# Designing a minibinder for dihydroorotate dehydrogenase

The target is the catalytic subunit of a bacterial dihydroorotate dehydrogenase.

Target sequence: MKLPPYFDLTQFDQMAEIINRYPVAYVNSINSIGNGLVIDPMTETAVIKPKGGFGGIGGDYAKPTALANVRGFRQRLNPEIQLIGTGGIKSGMDVFEHVLCGADLVQIGTAFGAEGTPIFDRIAQELADIMHEKGYNELTDFRGKLKTL

Starting binder: GFSDVAFIRDLLDENDLTLEELIDILENRFGLDVTPFLYLGKNGIYPALSFYFDDDDDDDDDDDDFDDPEYFIRLDENGKFELSPDPFFLFLN

The predicted pose of the binder on its target:
Amino acid sequence: MKLPPYFDLTQFDQMAEIINRYPVAYVNSINSIGNGLVIDPMTETAVIKPKGGFGGIGGDYAKPTALANVRGFRQRLNPEIQLIGTGGIKSGMDVFEHVLCGADLVQIGTAFGAEGTPIFDRIAQELADIMHEKGYNELTDFRGKLKTL
Amino acid sequence: GFSDVAFIRDLLDENDLTLEELIDILENRFGLDVTPFLYLGKNGIYPALSFYFDDDDDDDDDDDDFDDPEYFIRLDENGKFELSPDPFFLFLN
């Protein structure tokens, strides 16, 4: 089940309550941010082609929203429901952030289209280096353990 | 169809495909839309893929891909790809 972005805590509560009633294996959070508009100022054109330029936004623009949705759902979904983090993943640090928010798995979107298959070894090595520097041996050492003030 | 799934399974079992070769076969021979994941396993971080297998794409209704069977492929620590219809396959260690 792949979810659109939600933008307030009440929507997280309401949607999680619905999802928790069903035998859902996993939730994938998020799909692209809908009805976005990206402009190339040099050509004065909309970058996203269909619907007069209104389309899905991903990549770096999507990451903060994706992280908020992953964390919001991890806090509310039954723990047996697996959580896929999707949005803004280009590096091992981006994966680290998604796992901090509680992702069990991550999807690579636009960065795969740009870099292709080399992205897998690169991100895996980057994440391993981050874990080594921070003294983490396993993903469970930090999964879902984002600190809040 | 089922024969296409069995053919893909035999390809994976009988060959040492690279990830690039596998994606090329799935997308260009079978016309599948492949979604890439990072499998975050206990023994390592590996590529994984999913796709929907569109059997007879046009019942003429407005069905979506949500009804099509989903299949999953994961690279294991031995360098072999394994195919499964089980959605939990990408989360098992």

Every structure and binding effect described here comes from computation rather than measurement.

1. What would you expect from making L38F and L40S in the starting binder? Expect stronger binding, probably. The binder's Phe38 keeps leucine's backbone hydrogen bond to target Val106 and rests against the same Val106, Ile108, Phe120 and Ile123, a hydrophobic patch that a larger ring may fill better. Ser40 trades leucine's contacts with target Leu105 and Leu139 for a hydrogen bond to Arg143. Either replacement could be responsible, and both carry forward in the new incumbent, the best design so far.

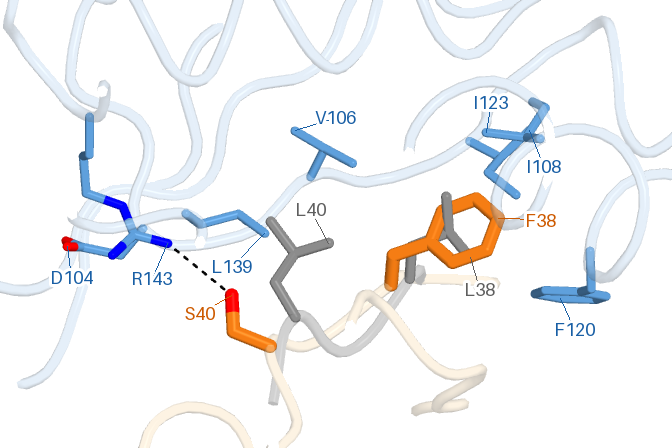
L38F and L40S, with old side chains in gray, new ones in orange and target residues, including Val106, Phe120 and Arg143, in blue. The close-ups each come from a single predicted structure, whose polar contacts are dashed; some don't hold up in repeat predictions, and the text doesn't count them.

2. Is binding preserved, improved or reduced following N28Y and F91Y? Reduced, the prediction says. Binder position 28 has no lasting contact with the target either way. Phe91, in a binder loop, touches target Tyr26, Gln82, Ile84, Asp104 and Leu105, while tyrosine loses Tyr26 and Ile84. Its hydroxyl may be a poor match for that partly hydrophobic surface.

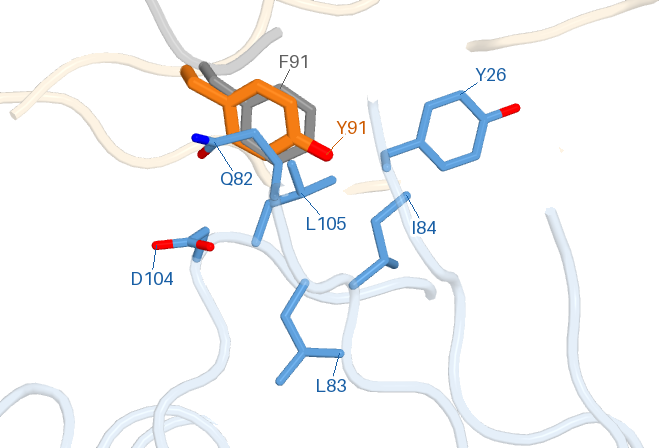
F91Y beside target Tyr26, Gln82, Ile84, Asp104 and Leu105.

3. Does a variant with E20D and F38D lose or gain affinity relative to the incumbent? It loses a great deal of predicted affinity, and the complex cannot be modelled reliably. Asp38 would put a charge into the target's hydrophobic patch, which seems the likeliest cause, although shortening the binder's helical Glu20 could also disturb its contact with target Thr117.

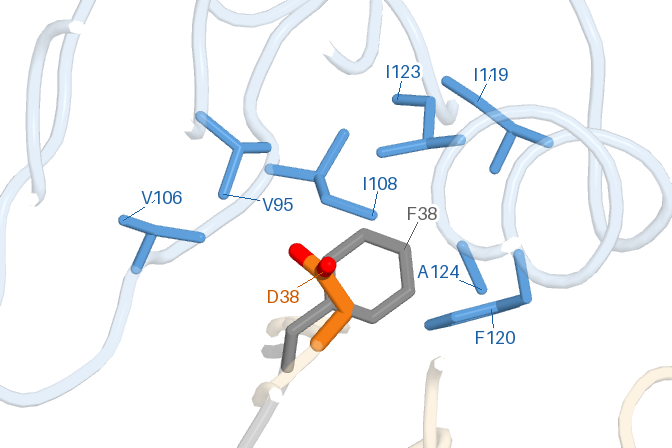
F38D near target Val106, Ile108, Phe120 and Ile123, with the variant laid onto the earlier design's pose.

4. Should we expect L49V and F91R to boost binding? No, expect a decline. The binder's Leu49 only grazes target Phe120, and valine makes no consistent contact. Arg91 forms a salt bridge with target Asp104 and still touches Gln82, but gives up Tyr26, Ile84 and Leu105. The charge pair apparently does not repay the lost packing.

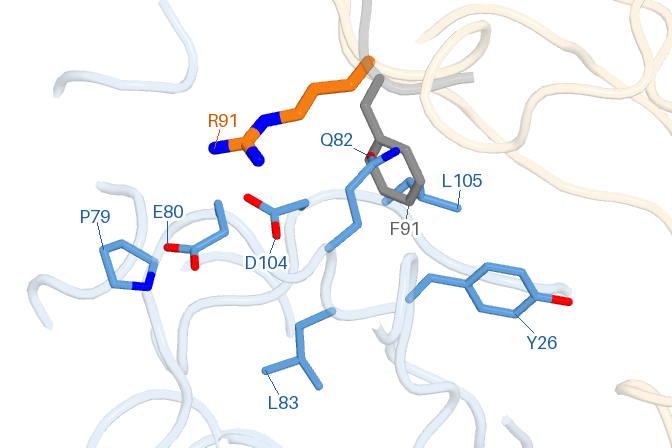
F91R with target Tyr26, Gln82, Asp104 and Leu105.

5. What would you expect from F38L together with F91W? Expect much weaker binding. No dependable placement on the target emerges, so there are no new contacts to read. Leu38 was compatible with a modelled complex in the starting binder, which casts some suspicion on the bulky Trp91, but the two effects cannot be separated.

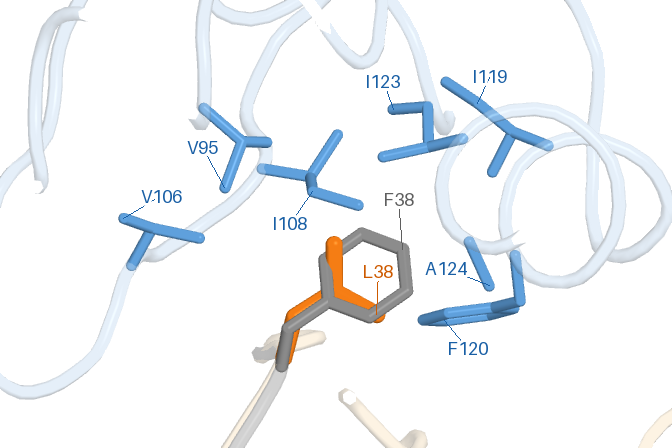
F38L among target Val106, Ile108, Phe120 and Ile123.

6. Is binding preserved, improved or reduced by F37L, G44R and D86N? Improved, in the prediction. On the binder's first strand, Leu37 keeps target Ile84 and Gln107 but lets go of Leu105. Arg44 brushes target Ala124 and Leu139, and position 86 stays out of contact. Nearby, the binder's Lys42 gains a contact with target Glu138 and a backbone hydrogen bond to Leu139, so a better-seated loop may explain the gain. No single replacement can claim it, and all three join the incumbent.

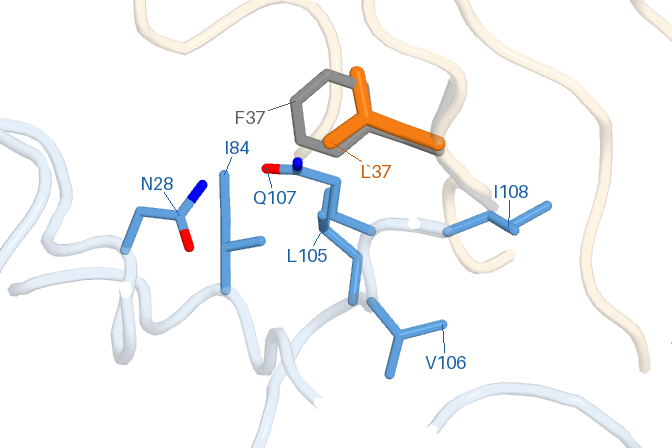
F37L beside target Ile84, Leu105 and Gln107.

7. Does the I45F, L90M variant lose or gain affinity? It is predicted to lose heavily. Ile45, on the binder's second strand, lies against target Ala124 and Leu127. Phenylalanine leaves Ala124 and spreads across Val95, Val99, Leu105, Leu127 and Leu139. Meanwhile, binder Ser40 loses a hydrogen bond to the backbone of target Asp104, and binder Leu37 slips off target Ile84, as though the ring displaces the first strand. Met90 also drops leucine's contact with target Leu105.

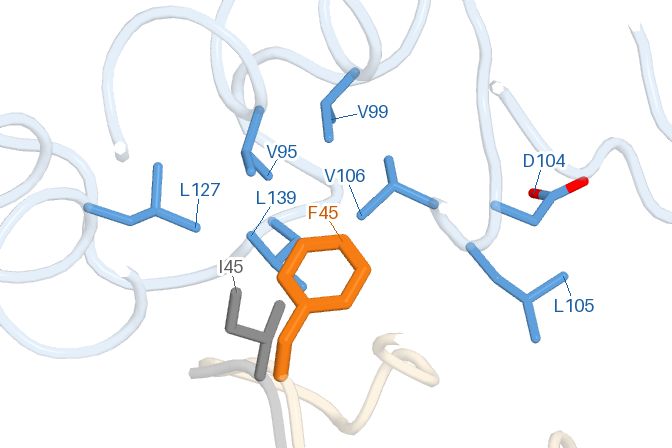
I45F among target Val95, Val99, Leu105, Leu127 and Leu139.

8. Should we expect a boost from I45F paired with F91I? No, a decline is likely. The binder's Phe45 reaches the same residues as before, and Leu37 and Ser40 suffer the same losses. Ile91 retains only target Gln82. The drop is smaller than in the previous variant, hinting that L90M carries a cost of its own.

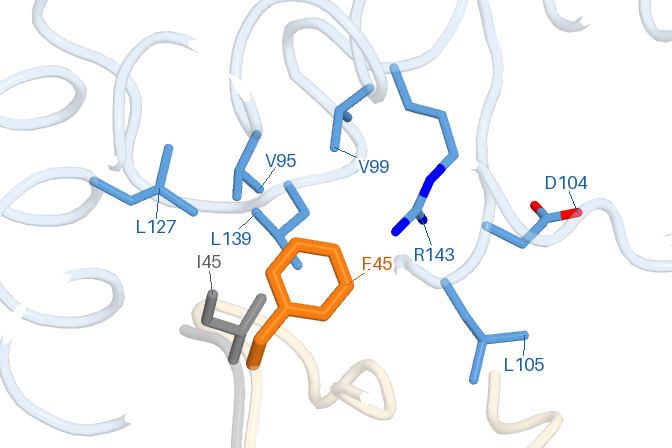
I45F with target Val95, Val99, Asp104, Leu127 and Leu139.

9. What would you expect if I45Y and F88N were applied? Expect weaker binding. The binder's Tyr45 adds hydrogen bonds to target Arg143 and the Asp104 backbone, and Asn88 swaps phenylalanine's packing against target Ala25 for hydrogen bonds to the backbone of Ala25 and Tyr26. Yet Ser40 again loses target Asp104, Leu37 loses Ile84, and the binder's Glu70 no longer bonds to Tyr26. A ring at position 45 seems to win its contacts at the expense of others.

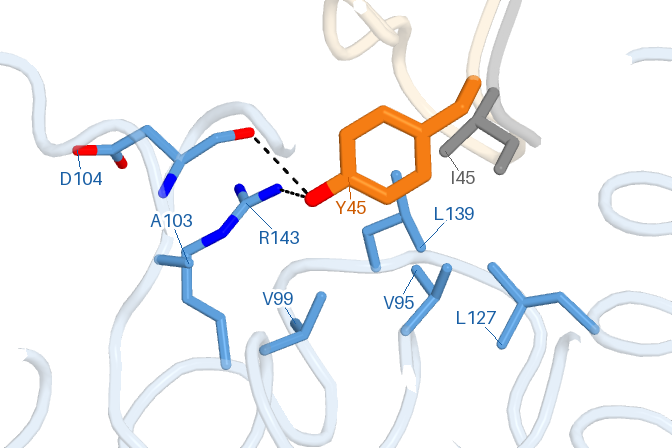
I45Y near target Val95, Val99, Asp104 and Arg143.

10. Is binding preserved, improved or reduced after L37I and L90Y? Sharply reduced, by prediction. The binder's Ile37 keeps target Gln107 but exchanges Ile84 for Leu105. Tyr90 fails to hold Leu105, and in the same binder loop Pro87 loses target Ala25 while Phe91 loses Tyr26 and Gln82. The larger residue may be unseating that loop.

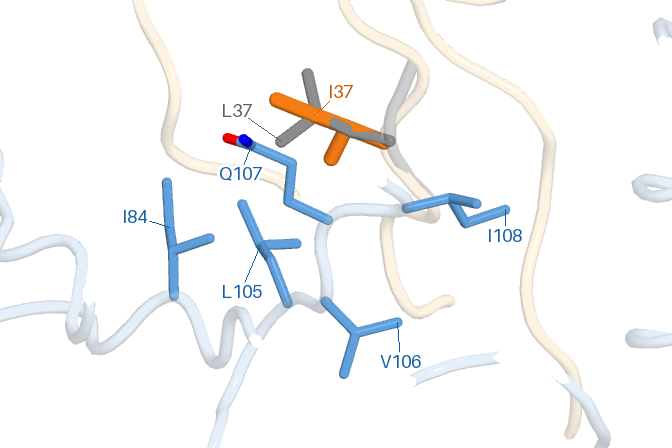
L37I beside target Ile84, Leu105 and Gln107.

11. Does a variant carrying E20R, Y39F and I45T lose or gain affinity? Predicted affinity falls steeply, and the binder's position becomes uncertain. The replacements reverse a charge beside target Thr117, remove a hydroxyl from a residue that skims target Leu105, and put a smaller, polar side chain by target Ala124 and Leu127. Without reliable contacts, the cause stays open.

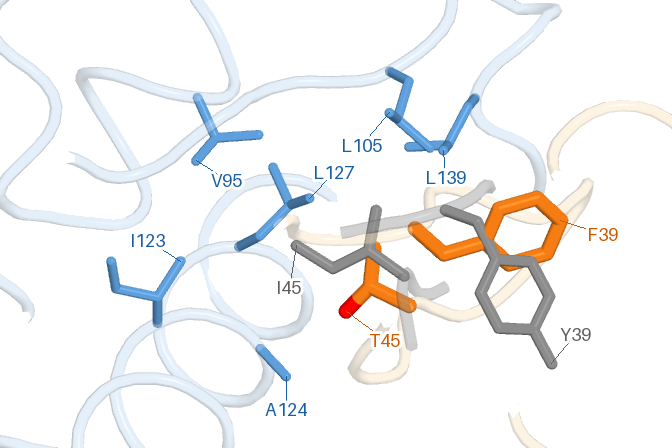
I45T and Y39F with target Leu105, Ala124 and Leu127.

12. Should we expect L37V and F38L to strengthen binding? No, expect a large decline. The binder's Val37 touches only target Leu105, abandoning Ile84 and Gln107. Leu38 keeps the backbone hydrogen bond to target Val106 but no longer meets Ile123. Shrinking both neighbours plausibly leaves the strand underpacked.

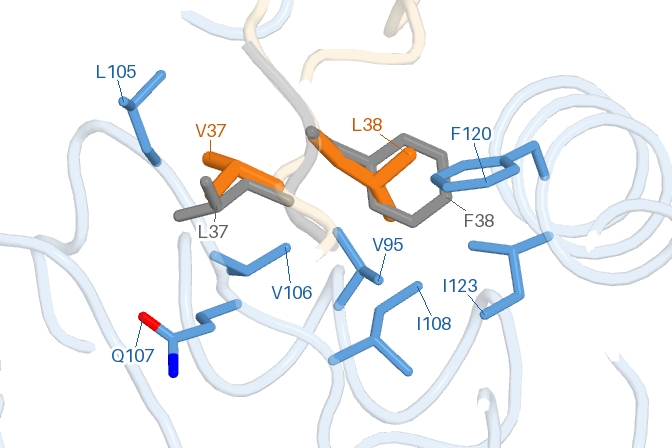
F38L and L37V with target Leu105, Val106, Gln107 and Ile123.

13. What would you expect from P36E and L37Y? Expect far weaker binding. The binder's Glu36 preserves the backbone hydrogen bond to target Ile108 but loses proline's packing against it, and brings a charge up to Phe112 and Phe120. Tyr37 touches target Ile84, Leu105 and Gln107, as the original phenylalanine did. The misplaced charge is a reasonable suspect, though the contacts change little for so large a drop.

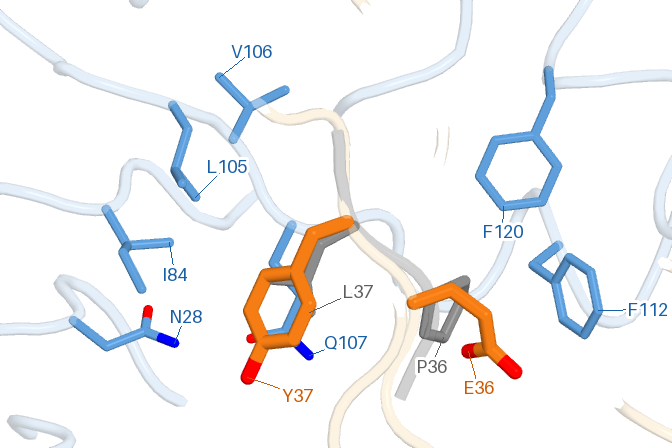
L37Y and P36E near target Ile84, Gln107, Phe112 and Phe120.

14. Is binding preserved, improved or reduced with S40K and F91L? Greatly reduced, according to the model. The binder's Lys40 gives up serine's hydrogen bonds to target Asp104 and Arg143 and sits close to that arginine, where the positive charges probably repel. Binder Lys42 loses its hold on target Glu138 and Leu139 too. Leu91 keeps only target Gln82 and Leu105, so both sites look poorer.

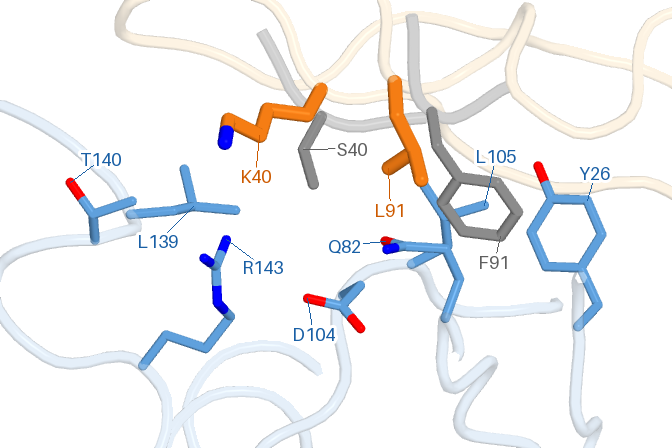
F91L and S40K with target Tyr26, Gln82, Asp104, Leu105 and Arg143.

15. Does the T35I, F88K variant lose or gain affinity? It gains predicted affinity. The binder's Ile35 touches target Gln107 just as threonine did, and Lys88 touches target Ala25 just as phenylalanine did. Elsewhere, binder Ile45 picks up target Val95. These modest differences do not really explain the gain, but both replacements are kept.

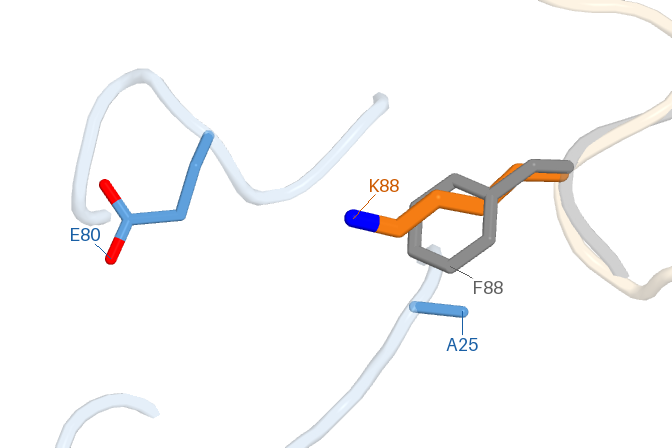
F88K beside target Ala25 and Glu80.

That variant is the best overall. It combines T35I, F37L, L38F, L40S, G44R, D86N and F88K, has a confidently modelled interface, and is predicted to bind far better than the starting design.

Final binder: GFSDVAFIRDLLDENDLTLEELIDILENRFGLDVIPLFYSGKNRIYPALSFYFDDDDDDDDDDDDFDDPEYFIRLDENGKFELSPNPKFLFLN

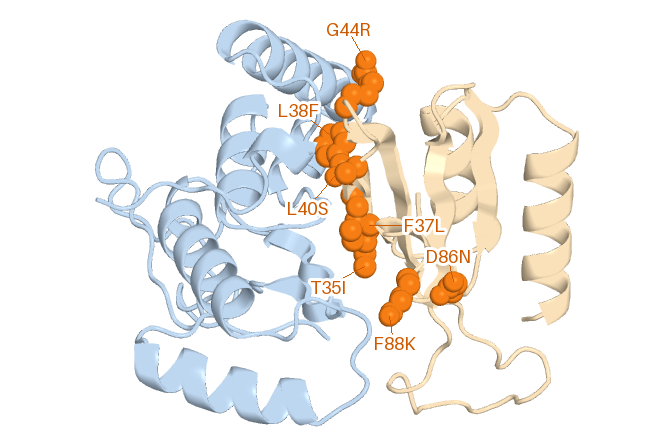
The final complex, with the target in pale blue, the binder in pale orange and side chains that differ from the start as orange spheres.

So what does this target want? The predictions favor a binder strand that pairs with the backbone of target Val106 and Ile108 and covers the hydrophobic surface around Phe112, Phe120 and Ile123. On the binder, that means Pro36, Leu37 reaching target Ile84, and Phe38, followed by a small hydrogen-bonding Ser40 facing target Asp104 and Arg143. They also favor a medium-sized, nonpolar Ile45 against target Ala124 and Leu127, and a loop in which Leu90 meets target Leu105 while Phe91 spans Tyr26, Ile84 and Leu105.

The predictions disfavor acidic residues at binder positions 36 and 38, beta-branched ones at 37, a positive charge at 40, aromatic rings at 45, and every substitute tried for Leu90 or Phe91. Since replacements always came in groups, each preference is an inference. Extra contacts at one position are worth little in these models when the established ones around it come apart.